# Mutating a minibinder against the LUD domain-containing protein of Acidihalobacter

Target sequence: MTDARRAIIARLRASLGDADIRRPAVEQRLNTAPRGPTPAVGEDLVAAFTTRVEAAAASMVRIRDGAGVVAEVLDYLAQRELPQRLLLADDPWLRKLPWPTSLRVDIGAAAPDHLAGLTRAYAGIAETGSLALLSGLATPTGANFLPDHYLCLLRTEDIVRHLEDLWARLRTESIAMPRALNLITGPSRTGDVEQTIQLGAHGPRSVRIILLDGCDRSA

Starting binder sequence: MSDEEIVFERMEQLMQTAASVFRENPSLEGHTLRYTRDEDGNSYFRIYYREDGESYEEEFELLKANS

In silico complex, binder last:
Amino acid sequence: MTDARRAIIARLRASLGDADIRRPAVEQRLNTAPRGPTPAVGEDLVAAFTTRVEAAAASMVRIRDGAGVVAEVLDYLAQRELPQRLLLADDPWLRKLPWPTSLRVDIGAAAPDHLAGLTRAYAGIAETGSLALLSGLATPTGANFLPDHYLCLLRTEDIVRHLEDLWARLRTESIAMPRALNLITGPSRTGDVEQTIQLGAHGPRSVRIILLDGCDRSA
Amino acid sequence: MSDEEIVFERMEQLMQTAASVFRENPSLEGHTLRYTRDEDGNSYFRIYYREDGESYEEEFELLKANS
């Protein structure tokens, strides 16, 4: 076990208090645990987010509208010689895009031959380059599905500065804690394609962020 | 505190800790932090991470549901 892996395990276990997951003891540790410092983030959230995304070995493109999103997905699949088949989140905005008939778009349960998928992030976090995905009615196994090639639409208006701002946003919007939440920071899996097909089991092998400028309400 | 508030607070704390560890350890590459709640209301936290071309995972229990 490397020093870095040891540090993750030790730091997370220390933060959690391994031996006691009961409500009263958890409340006691929360009330007495110090919080670490918040790193500085520059004023340009998109630039800060981009820097962190690239440092985590994800890729990003900046697109202006829905037609551009479709073109990017098609280019991504073609450049990597992937099947013209996409697992799409059940998100009304993504479903209404002008998908060509040459692309098979499936909504619903993932299958072993879904090598690429597209979702829309709830938020991006500039501090870390992370994408936040929540489970919901529009994505029944939503935040649990992470194909080998994970493509994610993120609106620039949905980039928050710090991790704390994600939680503040959830509280402000009165969003109940979902049954699943993923924070994705770059690819977190290597190896054989078959390992990515187990629903909700693993992080993605490749991450492409499609950053959409502005709010497209009138399209 | 409600269970939802406890989970929010623990996730915020865990996210801060993970961000610090990854910033301090550049040999770590990408990662996914995953919260789930099962049918019985028990909450779990998983981390999937990548180092030197290998992938790893760890699971932690966050909070047992009141019985």
């Amino acid at each position: 076990m490397t020093d870095a892996r040891r540090a993750i395990i030790a730091r997370l276990r220390a933060s959690l208090g391994d031996a006691d997951i009961r409500r009263p003891a958890v409340e006691q540790r929360l009330n007495t645990a110090p919080r670490g410092p918040t790193p500085a983030v520059g004023e340009d959230l998109v630039a800060a987010f981009t820097t962190r995304v690239e440092a985590a070995a994800a890729s990003m493109v900046r697109i202006r509208d829905g037609a551009g999103v479709v073109a990017e997905v098609l280019d991504y699949l073609a450049q990597r010689e992937l099947p013209q088949r996409l697992l799409l989140a059940d998100d009304p905005w993504l479903r209404k895009l002008p998908w060509p008939t040459s692309l098979r778009v499936d909504i619903g349960a993932a299958a072993p031959d879904h090598l690429a998928g597209l979702t829309r992030a709830y938020a991006g976090i500039a501090e870390t380059g992370s994408l936040a995905l929540l489970s919901g009615l529009a994505t029944p196994t939503g935040a649990n599905f992470l194909p080998d090639h994970y493509l994610c639409l993120l609106r620039t208006e949905d980039i928050v500065r710090h991790l704390e701002d994600l939680w503040a946003r959830l509280r402000t919007e009165s969003i109940a804690m979902p049954r699943a939440l993923n924070l994705i920071t770059g690819p977190s899996r290597t190896g054989d394609v078959e390992q990515t097909i187990q629903l909700g089991a693993h992080g993605p092998r490749s991450v492409r962020i499609i950053l959409l400028d502005g709010c497209d309400r009138s399209a | 505190m409600s269970d939802e508030e406890i989970v929010f607070e623990r996730m915020e704390q865990l996210m801060q800790t993970a961000a610090s560890v990854f910033r301090e350890n550049p040999s770590l590459e990408g990662h996914t932090l995953r919260y789930t709640r099962d049918e019985d209301g028990n909450s779990y936290f998983r981390i999937y991470y990548r180092e030197d071309g290998e992938s790893y995972e760890e699971e932690f229990e966050l909070l047992k549901a009141n019985s």

Every structure and effect on binding described here comes from computation, not experiment.

## Trial 1: Met15→Phe

Met15→Phe is predicted to be harmless, but brings no gain and is not kept. From the binder's helix, methionine rests against target Leu163, Trp167 and Leu183. Phenylalanine exchanges the Leu163 contact for Leu181, suggesting that this hydrophobic patch accepts either nonpolar shape.

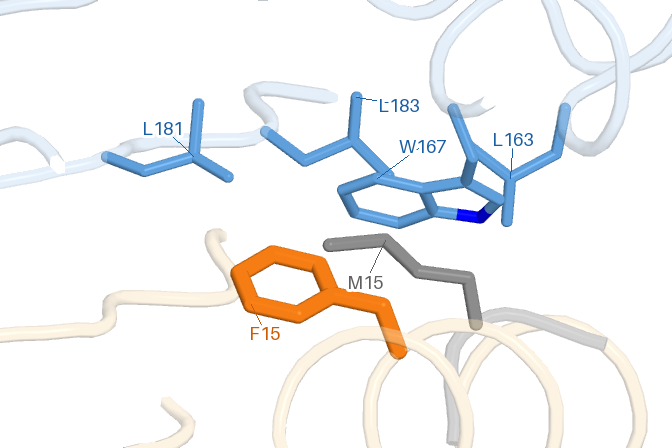
Met15→Phe, with the old side chain gray, the new one orange, and target Leu163, Trp167, Leu181 and Leu183 blue. Here and below, any dashes link polar atoms that lie close in one sampled model; the text follows the consensus of the predictions, so the two can differ.

## Trial 2: Ser2→Ala/Tyr49→Glu

Ser2→Ala/Tyr49→Glu comes out behind the starting design in the prediction. Binder Ser2 has little contact to lose. Tyr49, on the binder's second strand, hydrogen-bonds to target Arg5 and lies against both Arg5 and Ile8. Glutamate offers a salt bridge to Arg5 but loses the packing, a plausible cause, although the two mutations are not separated.

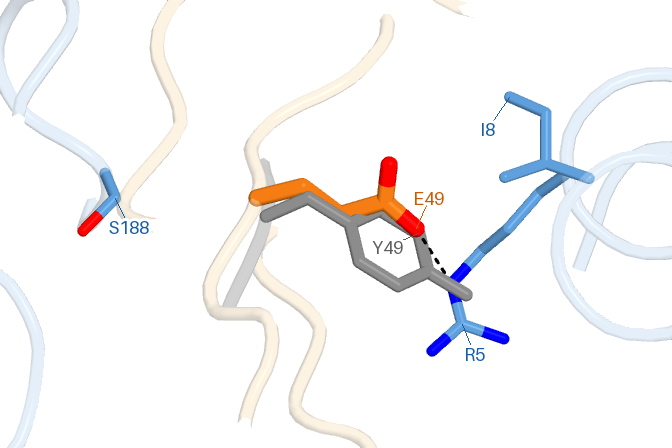
Tyr49→Glu with target Arg5, Ile8 and Ser188.

## Trial 3: Phe8→Tyr

Phe8→Tyr leaves the prediction essentially unchanged and is set aside. Either ring reaches from the binder's helix to target Trp167, Leu170 and Met177. The added hydroxyl hydrogen-bonds to the backbone of target Ile175, without evident benefit.

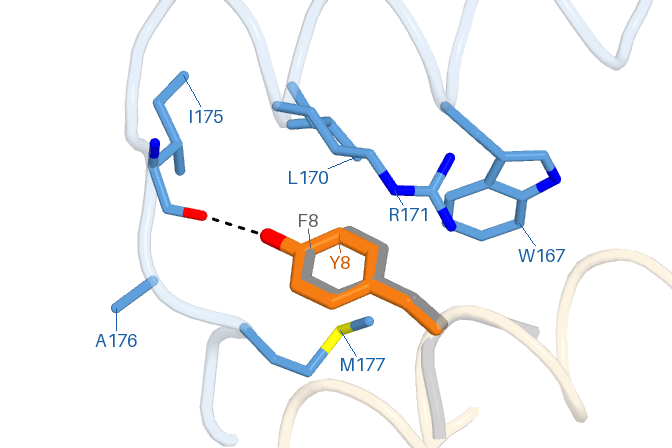
Phe8→Tyr with target Trp167, Leu170, Ile175 and Met177.

## Trial 4: Ser2→Asp/Arg37→Met

Ser2→Asp/Arg37→Met is neither favored nor disfavored by the calculation, and is dropped. Binder position 2 stays peripheral. On the first strand, methionine removes a positive charge near target Arg179 but also gives up packing against it. The backbone hydrogen bond to Arg179 survives and may matter more than the side chain.

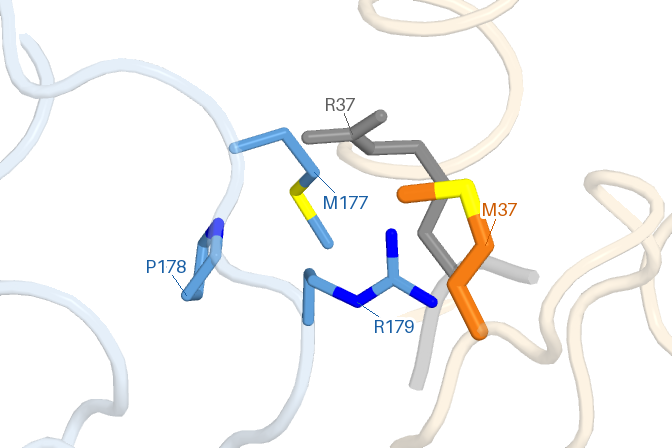
Arg37→Met with target Met177, Pro178 and Arg179.

## Trial 5: Tyr35→Phe/Glu51→Gln

Tyr35→Phe/Glu51→Gln comes out about level in the prediction, so neither is retained. On the binder's first strand, phenylalanine loses target Ala180 but still touches Met177 and Leu181. On the second, glutamine preserves the hydrogen bond to target Thr2, which apparently needs no charge.

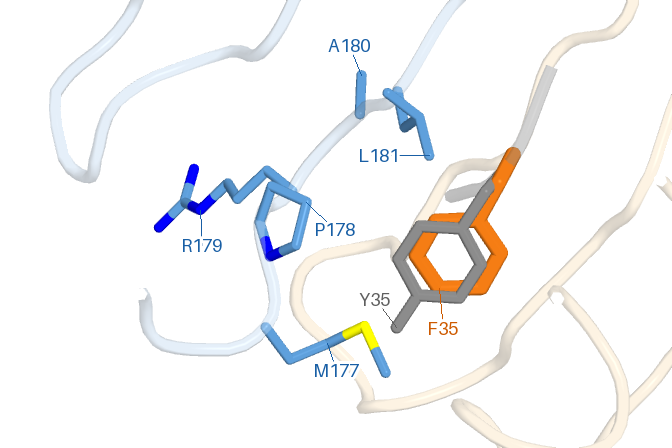
Tyr35→Phe with target Met177, Ala180 and Leu181.

## Trial 6: Tyr35→Met

Tyr35→Met is predicted to be neutral and is not adopted. Like phenylalanine, methionine maintains contact with target Met177 and Leu181, along with the backbone hydrogen bond to Leu181. The position seems to use nonpolar bulk without requiring a ring.

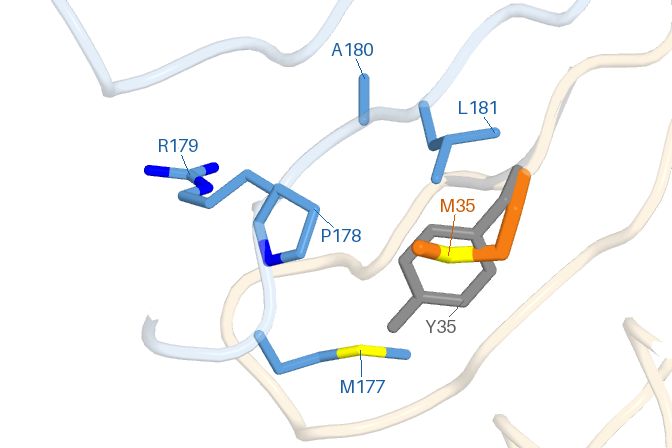
Tyr35→Met with target Met177, Ala180 and Leu181.

## Trial 7: Glu4→His/Tyr49→Glu

Glu4→His/Tyr49→Glu is predicted to destabilize the complex greatly. In the binder's helix, Glu4 lies against target Met177 and hydrogen-bonds to its backbone, whereas histidine hardly reaches it. Binder Glu49 again forms a salt bridge with target Arg5 and loses Ile8. The steeper decline than in trial 2 suggests that Glu4 matters, though its mutation is never tested alone.

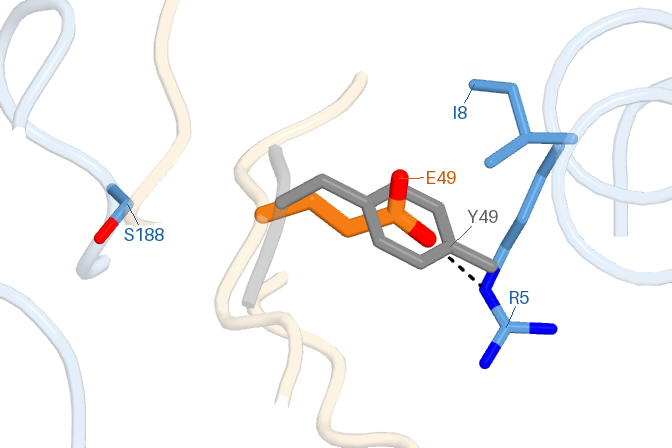
Tyr49→Glu with target Arg5, Ile8 and Ser188.

## Trial 8: Lys64→Arg

With Lys64→Arg, predicted binding stays about the same, and the starting design remains the best design so far. Both residues, in the binder's terminal loop, touch target Ile21 and pair with its backbone, as befits a swap between long, positive side chains.

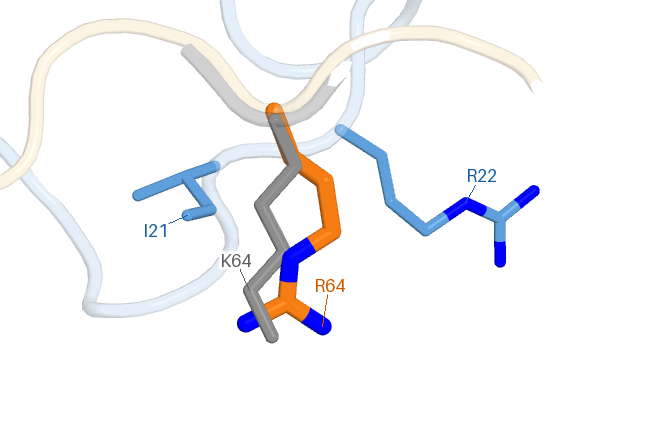
Lys64→Arg with target Ile21 and Arg22.

## Trial 9: Arg34→Tyr

Arg34→Tyr is disfavored by the calculation. From the binder's first strand, arginine lies along target Asn144 and Asn182, hydrogen-bonding to Asn144 and the backbone of Gly200. Tyrosine keeps the Asn144 bond and gains contact with Ala180, but loses the Gly200 bond and the Asn144 packing. Arginine's flexibility and multiple donors probably suit this polar site better.

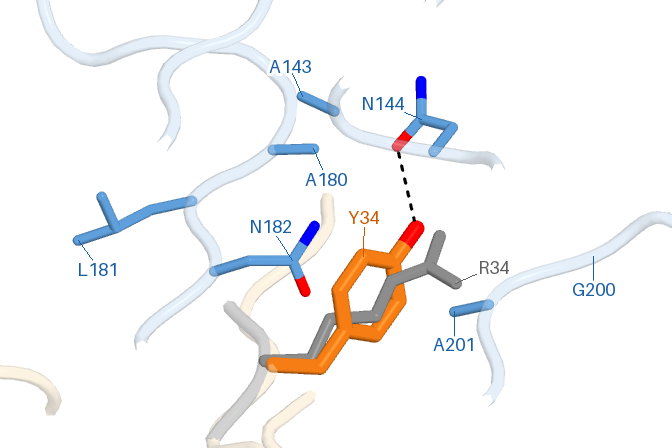
Arg34→Tyr with target Asn144, Ala180, Asn182 and Gly200.

## Trial 10: Glu51→Asp

Glu51→Asp makes no appreciable difference to the prediction and is left out. The shorter acid still touches and hydrogen-bonds to target Thr2. Together with trial 5, this suggests that several polar side chains can serve here.

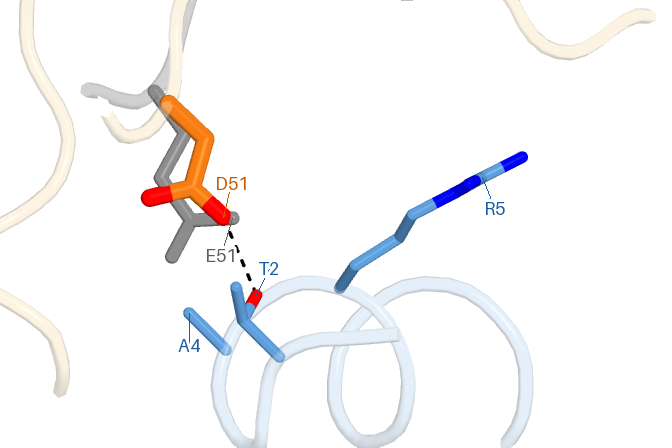
Glu51→Asp with target Thr2, Ala4 and Arg5.

## Trial 11: Ile47→Lys

Ile47→Lys comes out far behind in the prediction. Isoleucine, on the binder's second strand, sits against Leu12 of the target's first helix, which lysine only grazes. Losing that packing and placing a charge in nonpolar surroundings are the likely costs. New polar contacts elsewhere do not compensate.

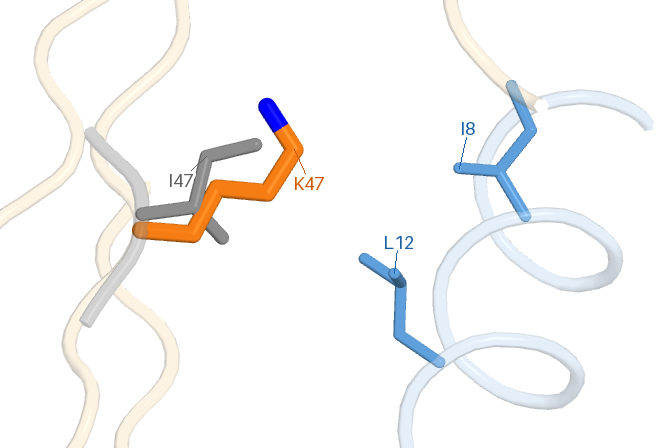
Ile47→Lys with target Ile8 and Leu12.

## Trial 12: Met15→Arg/Leu28→Pro

Met15→Arg/Leu28→Pro is predicted to be very harmful. Arginine finds a salt bridge with target Glu127 but abandons Trp167 and Leu183, which methionine and phenylalanine both cover. In the loop after the binder's helix, proline loses leucine's contacts with target Ala4 and Ile8. Either loss of hydrophobic packing, or both, could be responsible.

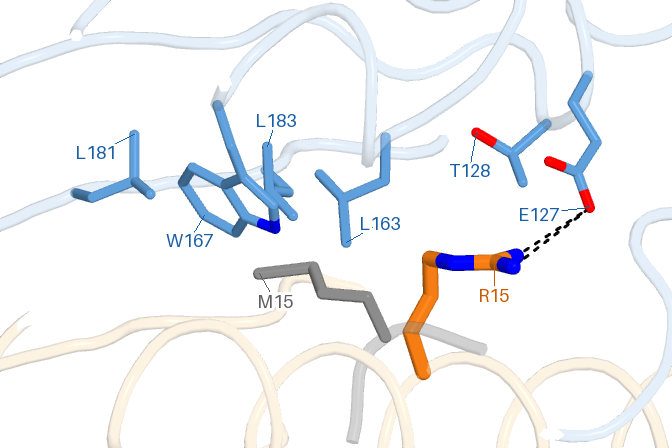
Met15→Arg with target Glu127, Leu163, Trp167 and Leu183.

## Trial 13: Arg23→Ala/Leu33→Phe

Arg23→Ala/Leu33→Phe is predicted to destabilize the complex. Alanine removes a contact between the binder's helix and target Pro39. On the first strand, phenylalanine retains the backbone hydrogen bond to target Leu183 and adds packing against it. The lost contact or the bulkier ring may be at fault, but this pair cannot distinguish them.

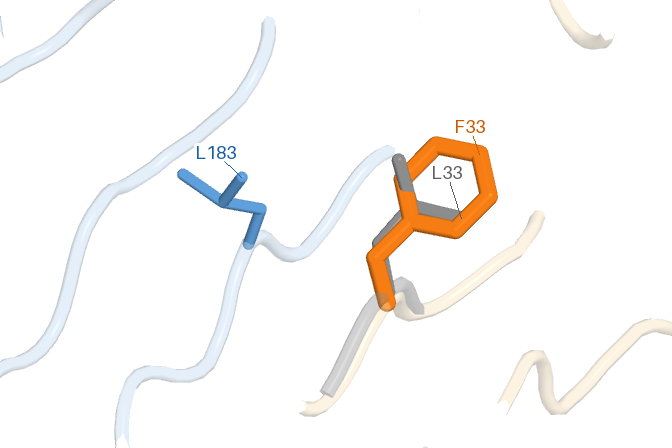
Leu33→Phe with target Leu183.

## Trial 14: Glu39→Lys

Glu39→Lys has no clear predicted effect, so the starting design still stands. This binder loop glutamate only brushes target Arg179, and lysine finds no lasting partner. The position is probably too peripheral for its charge to matter.

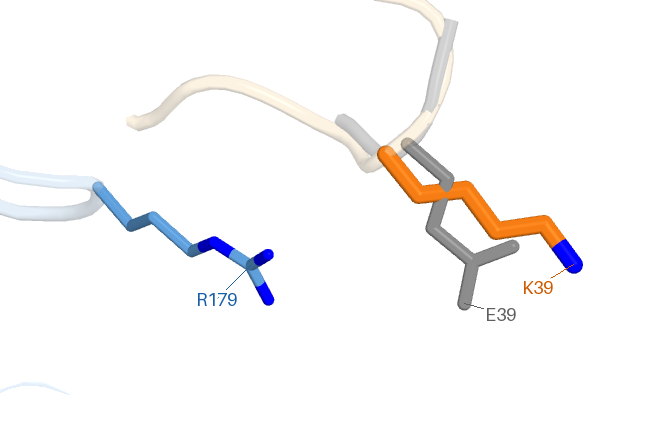
Glu39→Lys with target Arg179.

## Trial 15: Leu14→Ala

Leu14→Ala is predicted to stabilize the complex and gives the new best design so far. Alanine, in the binder's helix, still touches target Leu16. Neighboring binder Gln13 now meets target Ser15, hydrogen-bonding to its side chain and backbone, while some packing against target Arg23 and Val26 is lost. The smaller residue may let the helices settle together differently.

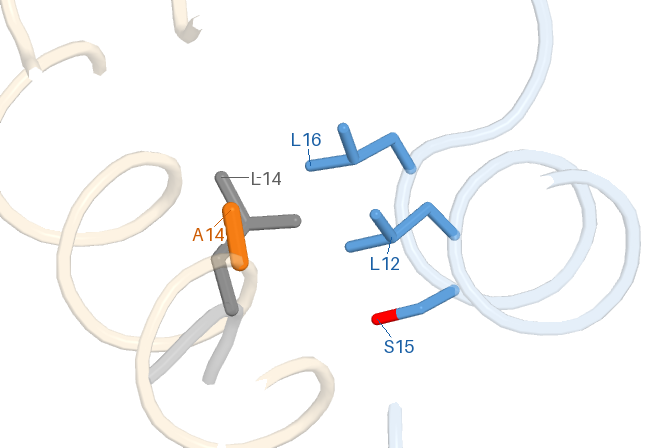
Leu14→Ala with target Leu12, Ser15 and Leu16.

## Trial 16: Thr36→Glu/Ser55→Asn

Added to the Ala14 design, Thr36→Glu/Ser55→Asn comes out ahead in the prediction, and both are kept. Binder position 36, on the first strand, only skims target Arg179 and Ala180 before and after. On the third strand, asparagine preserves serine's hydrogen bond to the backbone of target Thr190 and adds packing against Arg189. That contact may explain the gain, but neither mutation is isolated.

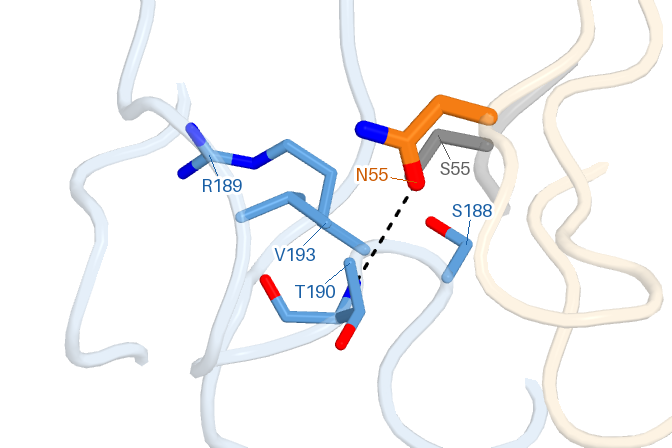
Ser55→Asn with target Ser188, Arg189 and Thr190.

## The design with Leu14→Ala/Thr36→Glu/Ser55→Asn

The best design overall carries these three mutations and comes out far ahead of the start in the prediction.

Final binder sequence: MSDEEIVFERMEQAMQTAASVFRENPSLEGHTLRYERDEDGNSYFRIYYREDGENYEEEFELLKANS

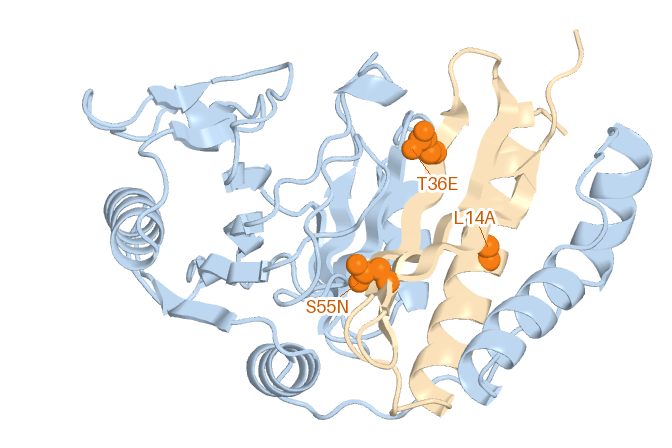
The final complex, with the target pale blue, the binder pale orange and the mutated side chains as orange spheres.

## What this target wants from a binder

The predictions favor nonpolar cover for two target surfaces. Binder Leu28, Ile47 and Tyr49 meet Ala4, Ile8 and Leu12 of the target's first helix, while binder positions 8, 15 and 35 cover the patch around target Trp167, Met177 and Leu181. That patch tolerates swaps among large aromatic or nonpolar side chains. At binder position 14, facing target Leu16, small alanine is preferred to leucine.

The favored design also pairs the backbone of binder residues 31, 33, 35 and 37 with the target's, and keeps polar contacts through Glu4 and Arg34. Glu36 and Asn55 are favored together, while binder positions 37, 39, 51 and 64 accept the substitutions tried.

The calculations argue against lysine at binder position 47 and tyrosine at 34. Less certainly, because the evidence comes from paired mutations, they discourage charges at 15 and 49, histidine at 4, proline at 28, and Ala23 with Phe33. In these predictions, designs that trade hydrophobic packing for a salt bridge fall behind.